Antibody variants against a YkuS family protein

The starting design was an antibody Fv that had no reliably predicted position on its target, a YkuS family protein from Eubacteriales. All structures and binding changes here were computed, not measured, and reflect how each variant's modelled interface was rated.

Target sequence: MKRVGVEKSLQNVKTFLSNEGYDVVEFENNNSDIRNLDAVVVTGQSNNFLGMQNTTTKAPVISADGCTPEDIKNQLTNTFS

Starting design: VH: QVQLVQSGAEVKKPGASVKVSCKASGYTLKFFNINWMRQAPGQGLEWMGWINLKKGETTYADKFQGRVTFTLDTSISTAYMELSRLRSDDTAVYYCARQDIQLIDLSLRKWGQGTLVTVSS VL: DVVMTQSPLSLPVTLGQPASISCRSSQSLVDSYGFNYLHWYLQKPGQSPQLLIYLASRQFWGVPDRFSGSGSGTDFTLKISRVEAEDVGVYYCMQSLQGSLTFGQGTKLEIK

Computed backbone of the complex, before any changes:
């Protein structure tokens, strides 16, 4: 099961991805343990985006800007295949 | 699994045109650019430009402006690169590669297998 | 236009020894968020290029830990801690910040 970090402000994305079978971990700034995530979903200009630049994780960072939850699921499917 | 499959090798005479295809399989192409590169024998990689798979917008490297055209057939998820007025120094392997524009890194994560175009008299 | 300059262009290395490849950009590759849009690719003989390192220092999925990237702004380095036979090929740096993509000339790594 893939673990996906989702920025706290993206509750609709969290709900959608949880229903699709992902293990969704909510985060806010850098106060969450994100080191073992398979992917991270953020808003483009948020503090969480800037916080991601300071990590050594291999996880790709996906911008939710201009995306439906379905668009984000499709990107995750492509990223993990 | 998303893959990029290119058309087969071509042999052309100087002055002709060539059209290379790059088929993306897998899922909706809404958030991708297809970038085109070439590599002459024994040489490095050279970027030719990109086409956006949703809007069909294109950008061409200055060197190829006026000779190259990128097109898209969304019904079969296929991008095309056409290079006209071929010269012998256009002999190269031509690559397509996918740039996922939802990803912040803008790297080229998936590459086609390459298409050899030989231009000889 | 951004010019990417690699050194060395030819890199013969003894198996098991470290290797280091330099890439210099004519313009800064850092954005306002601190990300460096510099990526490293390996083209093994007869293959398409494959991504190794993205955003200067992040290992792509499945890349062995012996590969690491560092640097910021205009000067970047790819290191291989211990070269293996499968590492043979041509290494390219690439920038993606400036609306067009630019590759370095390539560094051919060979086992001597």
């Amino acid at each position: 099961m893939k673990r996906v970090g989702v920025e706290k402000s993206l509750q609709n994305v969290k709900t959608f991805l949880s229903n699709e079978g992902y293990d969704v971990v909510e985060f806010e700034n850098n106060n969450s343990d994100i080191r073992n995530l398979d992917a991270v979903v953020v808003t483009g200009q948020s503090n969480n985006f800037l916080g991601m630049q300071n990590t050594t994780t291999k996880a790709p960072v996906i911008s939710a800007d201009g995306c439906t939850p379905e668009d984000i699921k499709n990107q995750l499917t492509n990223t993990f295949s | 699994q998303v893959q990029l499959v290119q058309s087969g090798a071509e042999v052309k005479k100087p002055g002709a045109s060539v059209k290379v295809s790059c088929k993306a399989s897998g899922y909706t192409l809404k958030f991708f650019n297809i970038n085109w590169m070439r590599q002459a024998p024994g040489q490095g990689l050279e970027w030719m430009g990109w086409i956006n798979l949703k809007k069909g917008e294109t950008t061409y490297a200055d060197k190829f402006q006026g000779r190259v055209t990128f097109t898209l057939d969304t019904s079969i998820s296929t991008a095309y690169m056409e290079l006209s007025r071929l010269r012998s120094d256009d002999t190269a392997v031509y690559y397509c590669a996918r740039q996922d524009i939802q990803l912040i890194d803008l790297s080229l994560r998936k590459w086609g297998q390459g298409t050899l175009v030989t231009v000889s008299s | 236009d951004v010019v990417m300059t690699q050194s060395p262009l030819s890199l013969p290395v003894t198996l098991g020894q470290p290797a280091s490849i330099s890439c210099r950009s004519s313009q800064s590759l850092v954005d306002s968020y601190g990300f460096n849009y510099l990526h490293w690719y390996l083209q093994k003989p007869g293959q398409s290029p494959q991504l190794l390192i993205y955003l200067a220092s992040r290992q792509f999925w499945g890349v062995p830990d012996r590969f690491s990237g560092s640097g910021s702004g205009t000067d970047f380095t790819l290191k291989i801690s211990r070269v293996e036979a499968e590492d043979v090929g041509v290494y390219y740096c690439m920038q993606s910040l400036q609306g067009s993509l630019t590759f370095g000339q390539g560094t051919k790594l060979e086992i001597k």

HC and LC mark the antibody's heavy and light chains, each numbered sequentially.

The first design, HC R98H/R109M, replaced two CDR-H3 arginines whose contacts were unknown. What the pair did to predicted binding was weaken it. The antibody still had no settled position, so the structure offered no explanation.

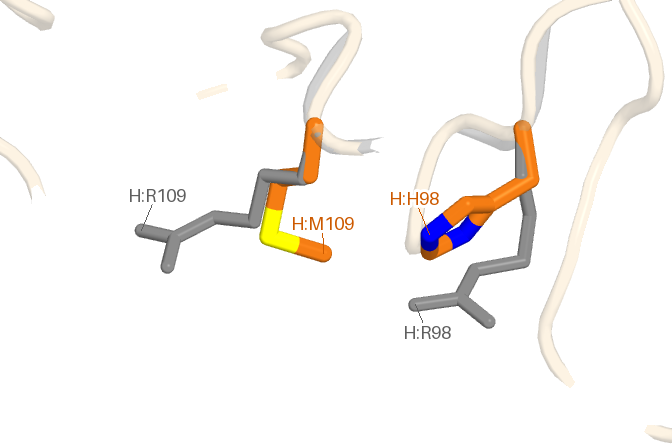
HC R98H/R109M, with the old binder laid onto the new pose, old side chains gray and new ones orange; target residues, elsewhere blue, are too distant to draw. Only one of the repeated predictions is pictured each time, with dashes for its possible hydrogen bonds; only those that persist from model to model count as bonds in the text.

HC Y27F/F31V with LC F35A trimmed aromatic side chains in CDR-H1 and CDR-L1, again with no known partners. The resulting complex was likely looser than with the starting design. No dependable pose emerged, and the start remained the working design.

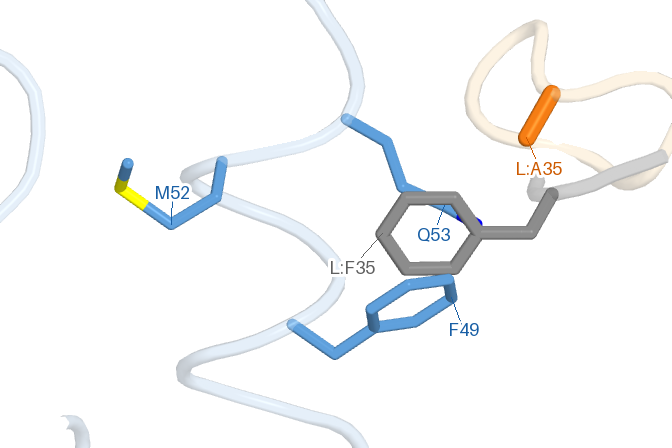
LC F35A beside target F49, M52 and Q53.

HC F32M in CDR-H1 came with LC Y54F in the framework beside CDR-L2; neither old residue had assignable contacts. Introducing them gave a predicted improvement in binding, and this became the working design. The antibody now took a defined position, with LC F54 against target P60 and HC M32 grazing target N78. Phenylalanine offers a good nonpolar face for a proline ring, though either replacement could have been responsible.

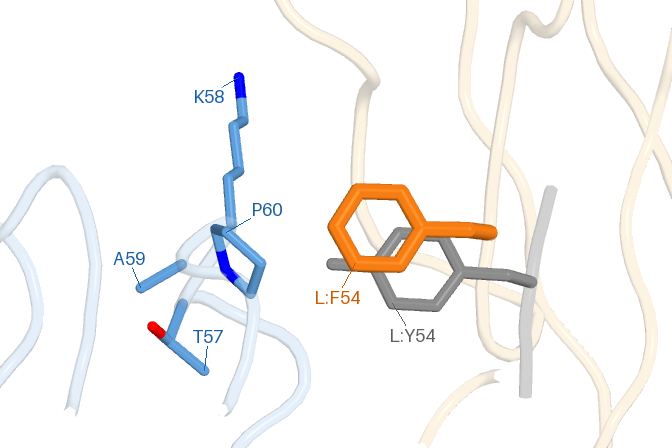
LC Y54F with target T57, K58, A59 and P60.

Next came HC D100N with LC Y33N/F35Y. HC D100 in CDR-H3 had hydrogen-bonded to target Q75, LC Y33 had rested on target N47, and LC F35 had no consistent partner. What these replacements did to modelled binding was weaken it sharply. The pose became uncertain. Losing a charged hydrogen-bond acceptor or an aromatic surface might have mattered, as might the added hydroxyl.

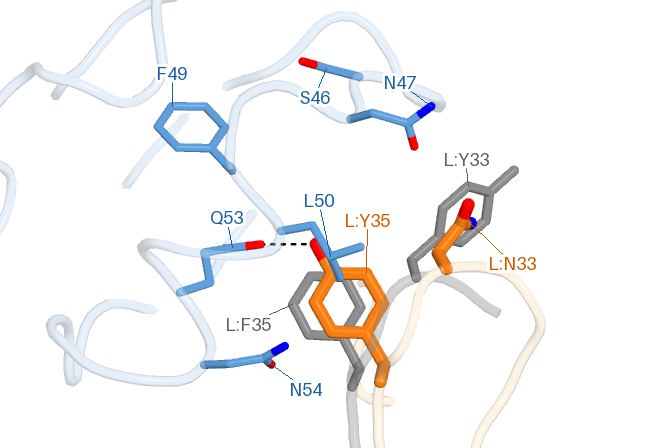
LC Y33N/F35Y near target N47, F49, L50 and Q53.

HC G26R/F31Y changed two CDR-H1 residues: G26 made no regular contact, while F31 lay against target C67 and D71. The complex bearing this pair was likely far looser than with the working design. It could no longer be placed reliably. Perhaps the loop needed glycine's backbone freedom, or the ring's site did not accommodate a hydroxyl.

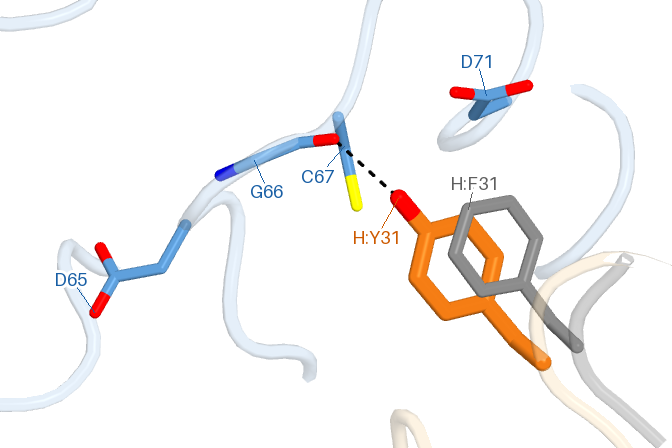
HC F31Y beside target D65, G66, C67 and D71.

HC G26A/R98Y with LC G34D replaced two glycines lacking stable contacts and an arginine that leaned on target N78. Introducing the set brought a steep decline in predicted binding. With no trustworthy pose, the effects of stiffer loops and altered charge could not be separated.

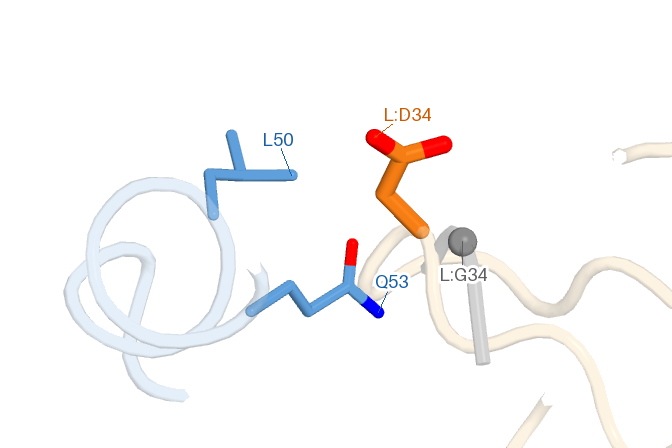
LC G34D with target L50 and Q53.

LC F35Y was then tried alone, at a position without a persistent target contact. What this single hydroxyl did to computed binding was weaken it greatly. The defined pose disappeared, so this replacement could by itself have accounted for the result of HC D100N with LC Y33N/F35Y. The contacts did not say why, although burying a hydroxyl without a partner is generally costly.

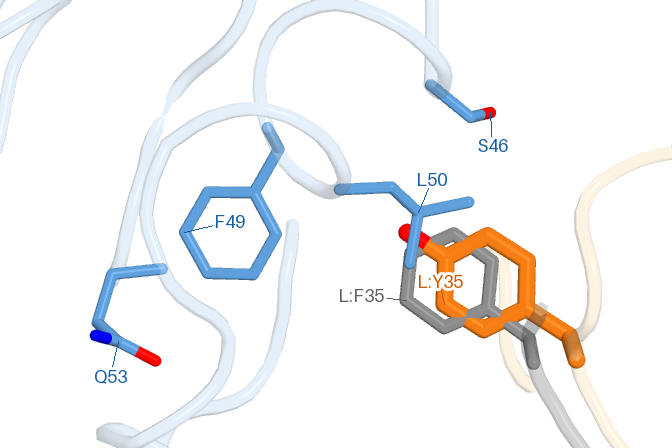
LC F35Y near target S46, F49, L50 and Q53.

HC Q102L altered the middle of CDR-H3. The glutamine had paired backbone to backbone with target strand residue S63, lain against target C67 and Q75, and hydrogen-bonded to the backbone of target D71. The complex with leucine was likely about as tight as before, and the working design stayed unchanged. Leucine kept the pairing and packing but lost the D71 bond, while HC R98 gained a hydrogen bond to the backbone of target N78. The side-chain amide appeared dispensable.

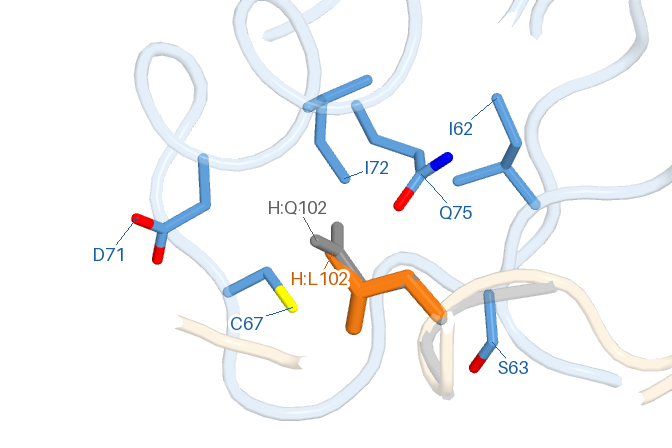
HC Q102L among target S63, C67, D71 and Q75.

LC Y33H/R58S replaced the tyrosine on target N47 and a CDR-L2 arginine that lay along target T57 and K58 and hydrogen-bonded to the backbone of target A59. Introducing both produced a decline in expected binding. LC H33 only brushed target Q53, and LC S58 scarcely reached target T57, although LC F35 picked up target F49. The smaller side chains probably lacked the reach of the originals.

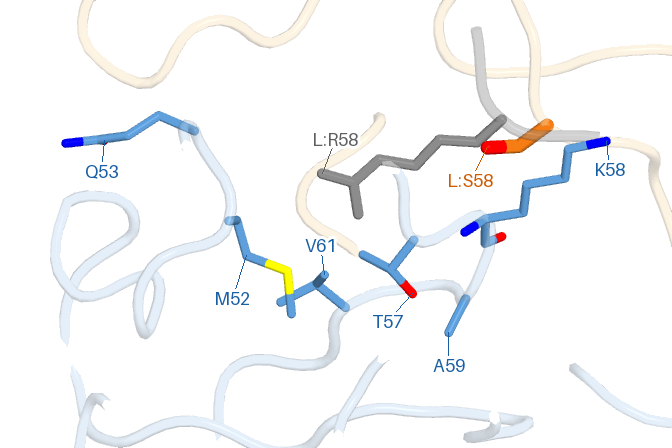
LC R58S with target Q53, T57, K58 and A59.

HC R109P with LC R58F changed that same CDR-L2 arginine and another that had skimmed target P60 and T79. What they did to predicted binding was weaken it severely. No clear placement remained. Phenylalanine cannot supply arginine's side-chain hydrogen bonds, and proline may have distorted CDR-H3.

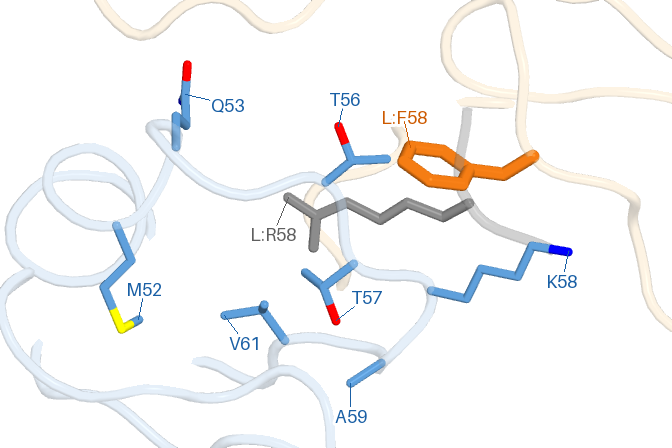
LC R58F near target T57, K58, A59 and V61.

LC G34A added a methyl group to a CDR-L1 glycine that had no lasting contact. The complex with alanine was likely tighter, and this became the working design. LC A34 now sat against G51 in a helical part of the target. A glycine leaves its patch of helix exposed, which plausibly suited a small nonpolar group; alanine may also have steadied the loop.

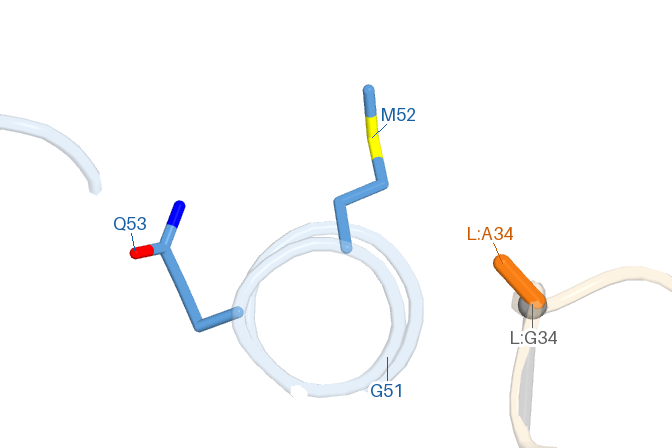
LC G34A beside target G51, M52 and Q53.

HC D100G/I104L removed the aspartate bonded to target Q75 and reshaped the isoleucine that met target V61 through both packing and a backbone hydrogen bond. Introducing them led to a large drop in modelled binding. The pose was unresolved. Loss of the Q75 bond was one possible cause, and loss of isoleucine's strand-favoring branched shape another.

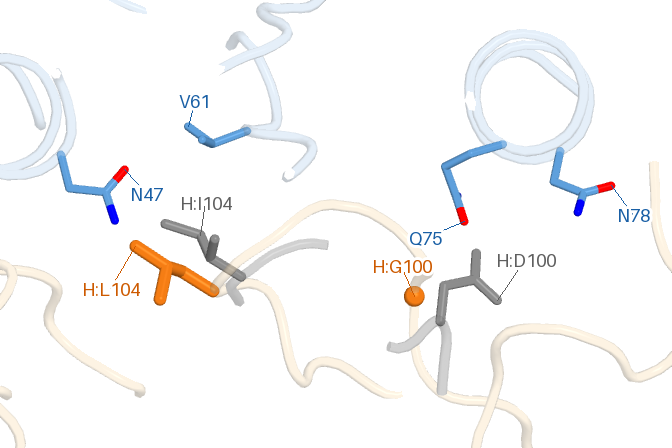
HC D100G/I104L laid onto the earlier design's pose, with target N47, V61, Q75 and N78.

HC F31T/I104D put polar residues in place of the ring on target C67 and D71 and the isoleucine on target V61. What this did to computed binding was weaken it markedly. The antibody found no definite position. A charge beside valine was probably unfavorable, and threonine would cover less surface than phenylalanine.

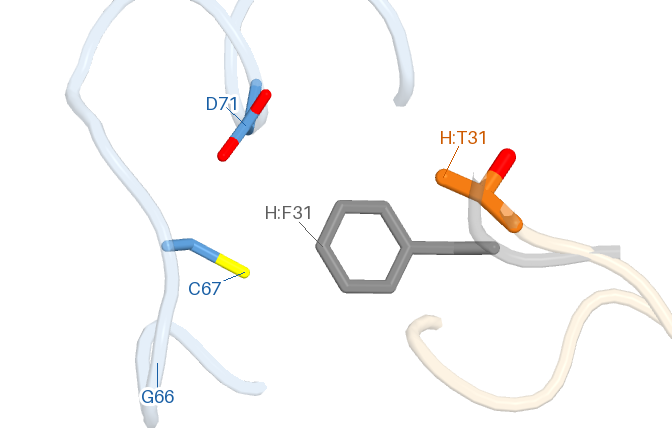
HC F31T laid onto the earlier design's pose, with target G66, C67 and D71.

HC K30R/R109H came with LC A34G. HC K30 had formed a salt bridge with target D71, HC R109 had been marginal to the interface, and LC A34 had covered target G51. This complex was likely much looser than with the working design. Its pose was indeterminate. Restoring glycine undid an earlier gain, but the previous working design had held a pose with that glycine, implicating one or both HC replacements too.

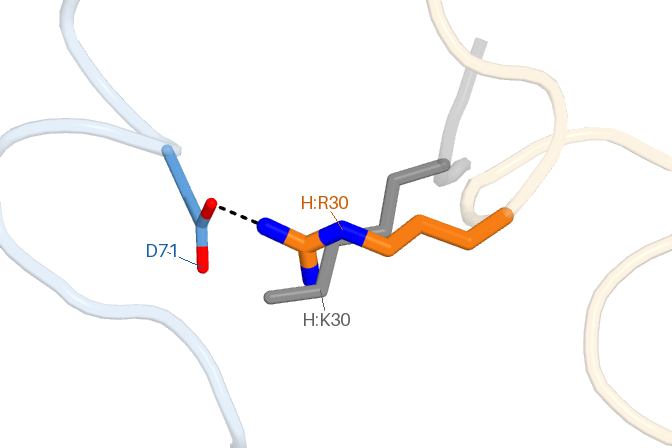
HC K30R with target D71.

HC Q102L/L106K was combined with LC V30L. HC Q102 had still met target S63, C67 and Q75, while HC L106 in CDR-H3 and LC V30 in CDR-L1 had no regular partners. Introducing the three yielded an improvement in predicted binding, and they entered the working design. HC L102 kept glutamine's contacts, the other two gained none, and HC K30 lost its packing on target D71 while keeping the salt bridge. These contacts did not explain the gain; an indirect effect on loop shape was possible.

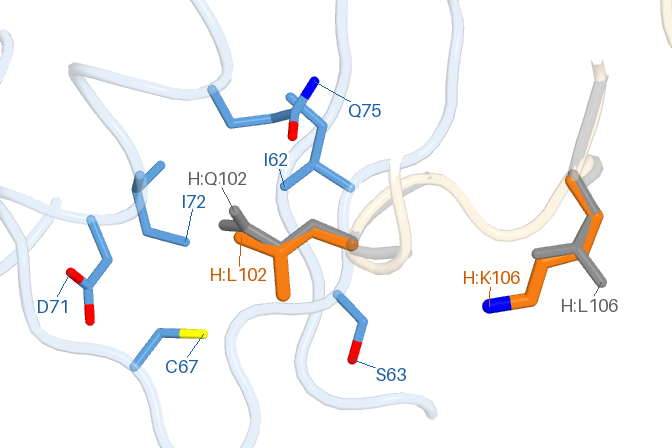
HC Q102L/L106K with target S63, C67, D71 and Q75.

HC F31P/R98G with LC A34T replaced the ring on target C67 and D71, an arginine lightly touching target N78, and the alanine on target G51 and M52. What the set did to expected binding was weaken it substantially. HC P31 only grazed target Q75, HC G98 held no contact, and LC T34 shifted to target N47 and N48. The HC K30 salt bridge vanished, as did the packing of LC Y33 on target N48 and LC F54 on target P60, suggesting that the whole interface had slipped.

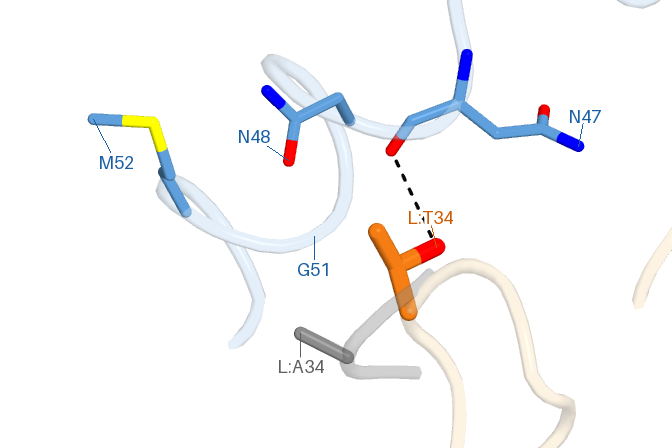
LC A34T among target N47, N48, G51 and M52.

The best design overall carried HC F32M/Q102L/L106K and LC V30L/G34A/Y54F. It was predicted to bind far better than the start, with moderate confidence in its interface.

Final design: VH: QVQLVQSGAEVKKPGASVKVSCKASGYTLKFMNINWMRQAPGQGLEWMGWINLKKGETTYADKFQGRVTFTLDTSISTAYMELSRLRSDDTAVYYCARQDILLIDKSLRKWGQGTLVTVSS VL: DVVMTQSPLSLPVTLGQPASISCRSSQSLLDSYAFNYLHWYLQKPGQSPQLLIFLASRQFWGVPDRFSGSGSGTDFTLKISRVEAEDVGVYYCMQSLQGSLTFGQGTKLEIK

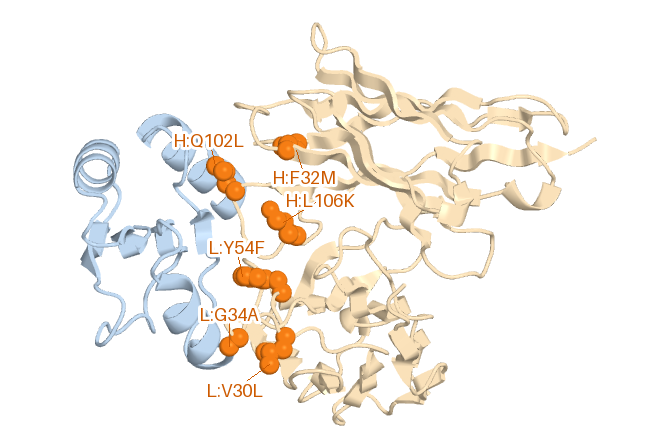
The whole final complex, with the target pale blue, the binder pale orange and side chains differing from the start as orange spheres.

The predictions favored a CDR-H3 running along the target's strand, with backbone hydrogen bonds from HC 102 to target S63 and from HC I104 to target V61, and nonpolar HC L103 against target I62 and Q75. HC 102 accepted glutamine or leucine. Nearby, the favored arrangement had aspartate at HC 100 for target Q75, lysine at HC 30 for target D71, and phenylalanine at HC 31 over target C67 and D71, though none was varied alone.

On the light chain, the predictions favored tyrosine at LC 33 against target N47 and N48, a small alanine at LC 34 over target G51 and M52, and phenylalanine at LC 35 among target N47, L50, G51 and V61. LC F54 covered target P60, and the long LC R58 reached the backbone of target L50 and A59. The clearest thing to avoid was a hydroxyl on the LC 35 ring. Less certainly, because the evidence came from combined replacements, the predictions also disfavored shrinking the contacting aromatics, charging HC 104, removing LC R58 or HC R98, and putting proline into the heavy-chain loops.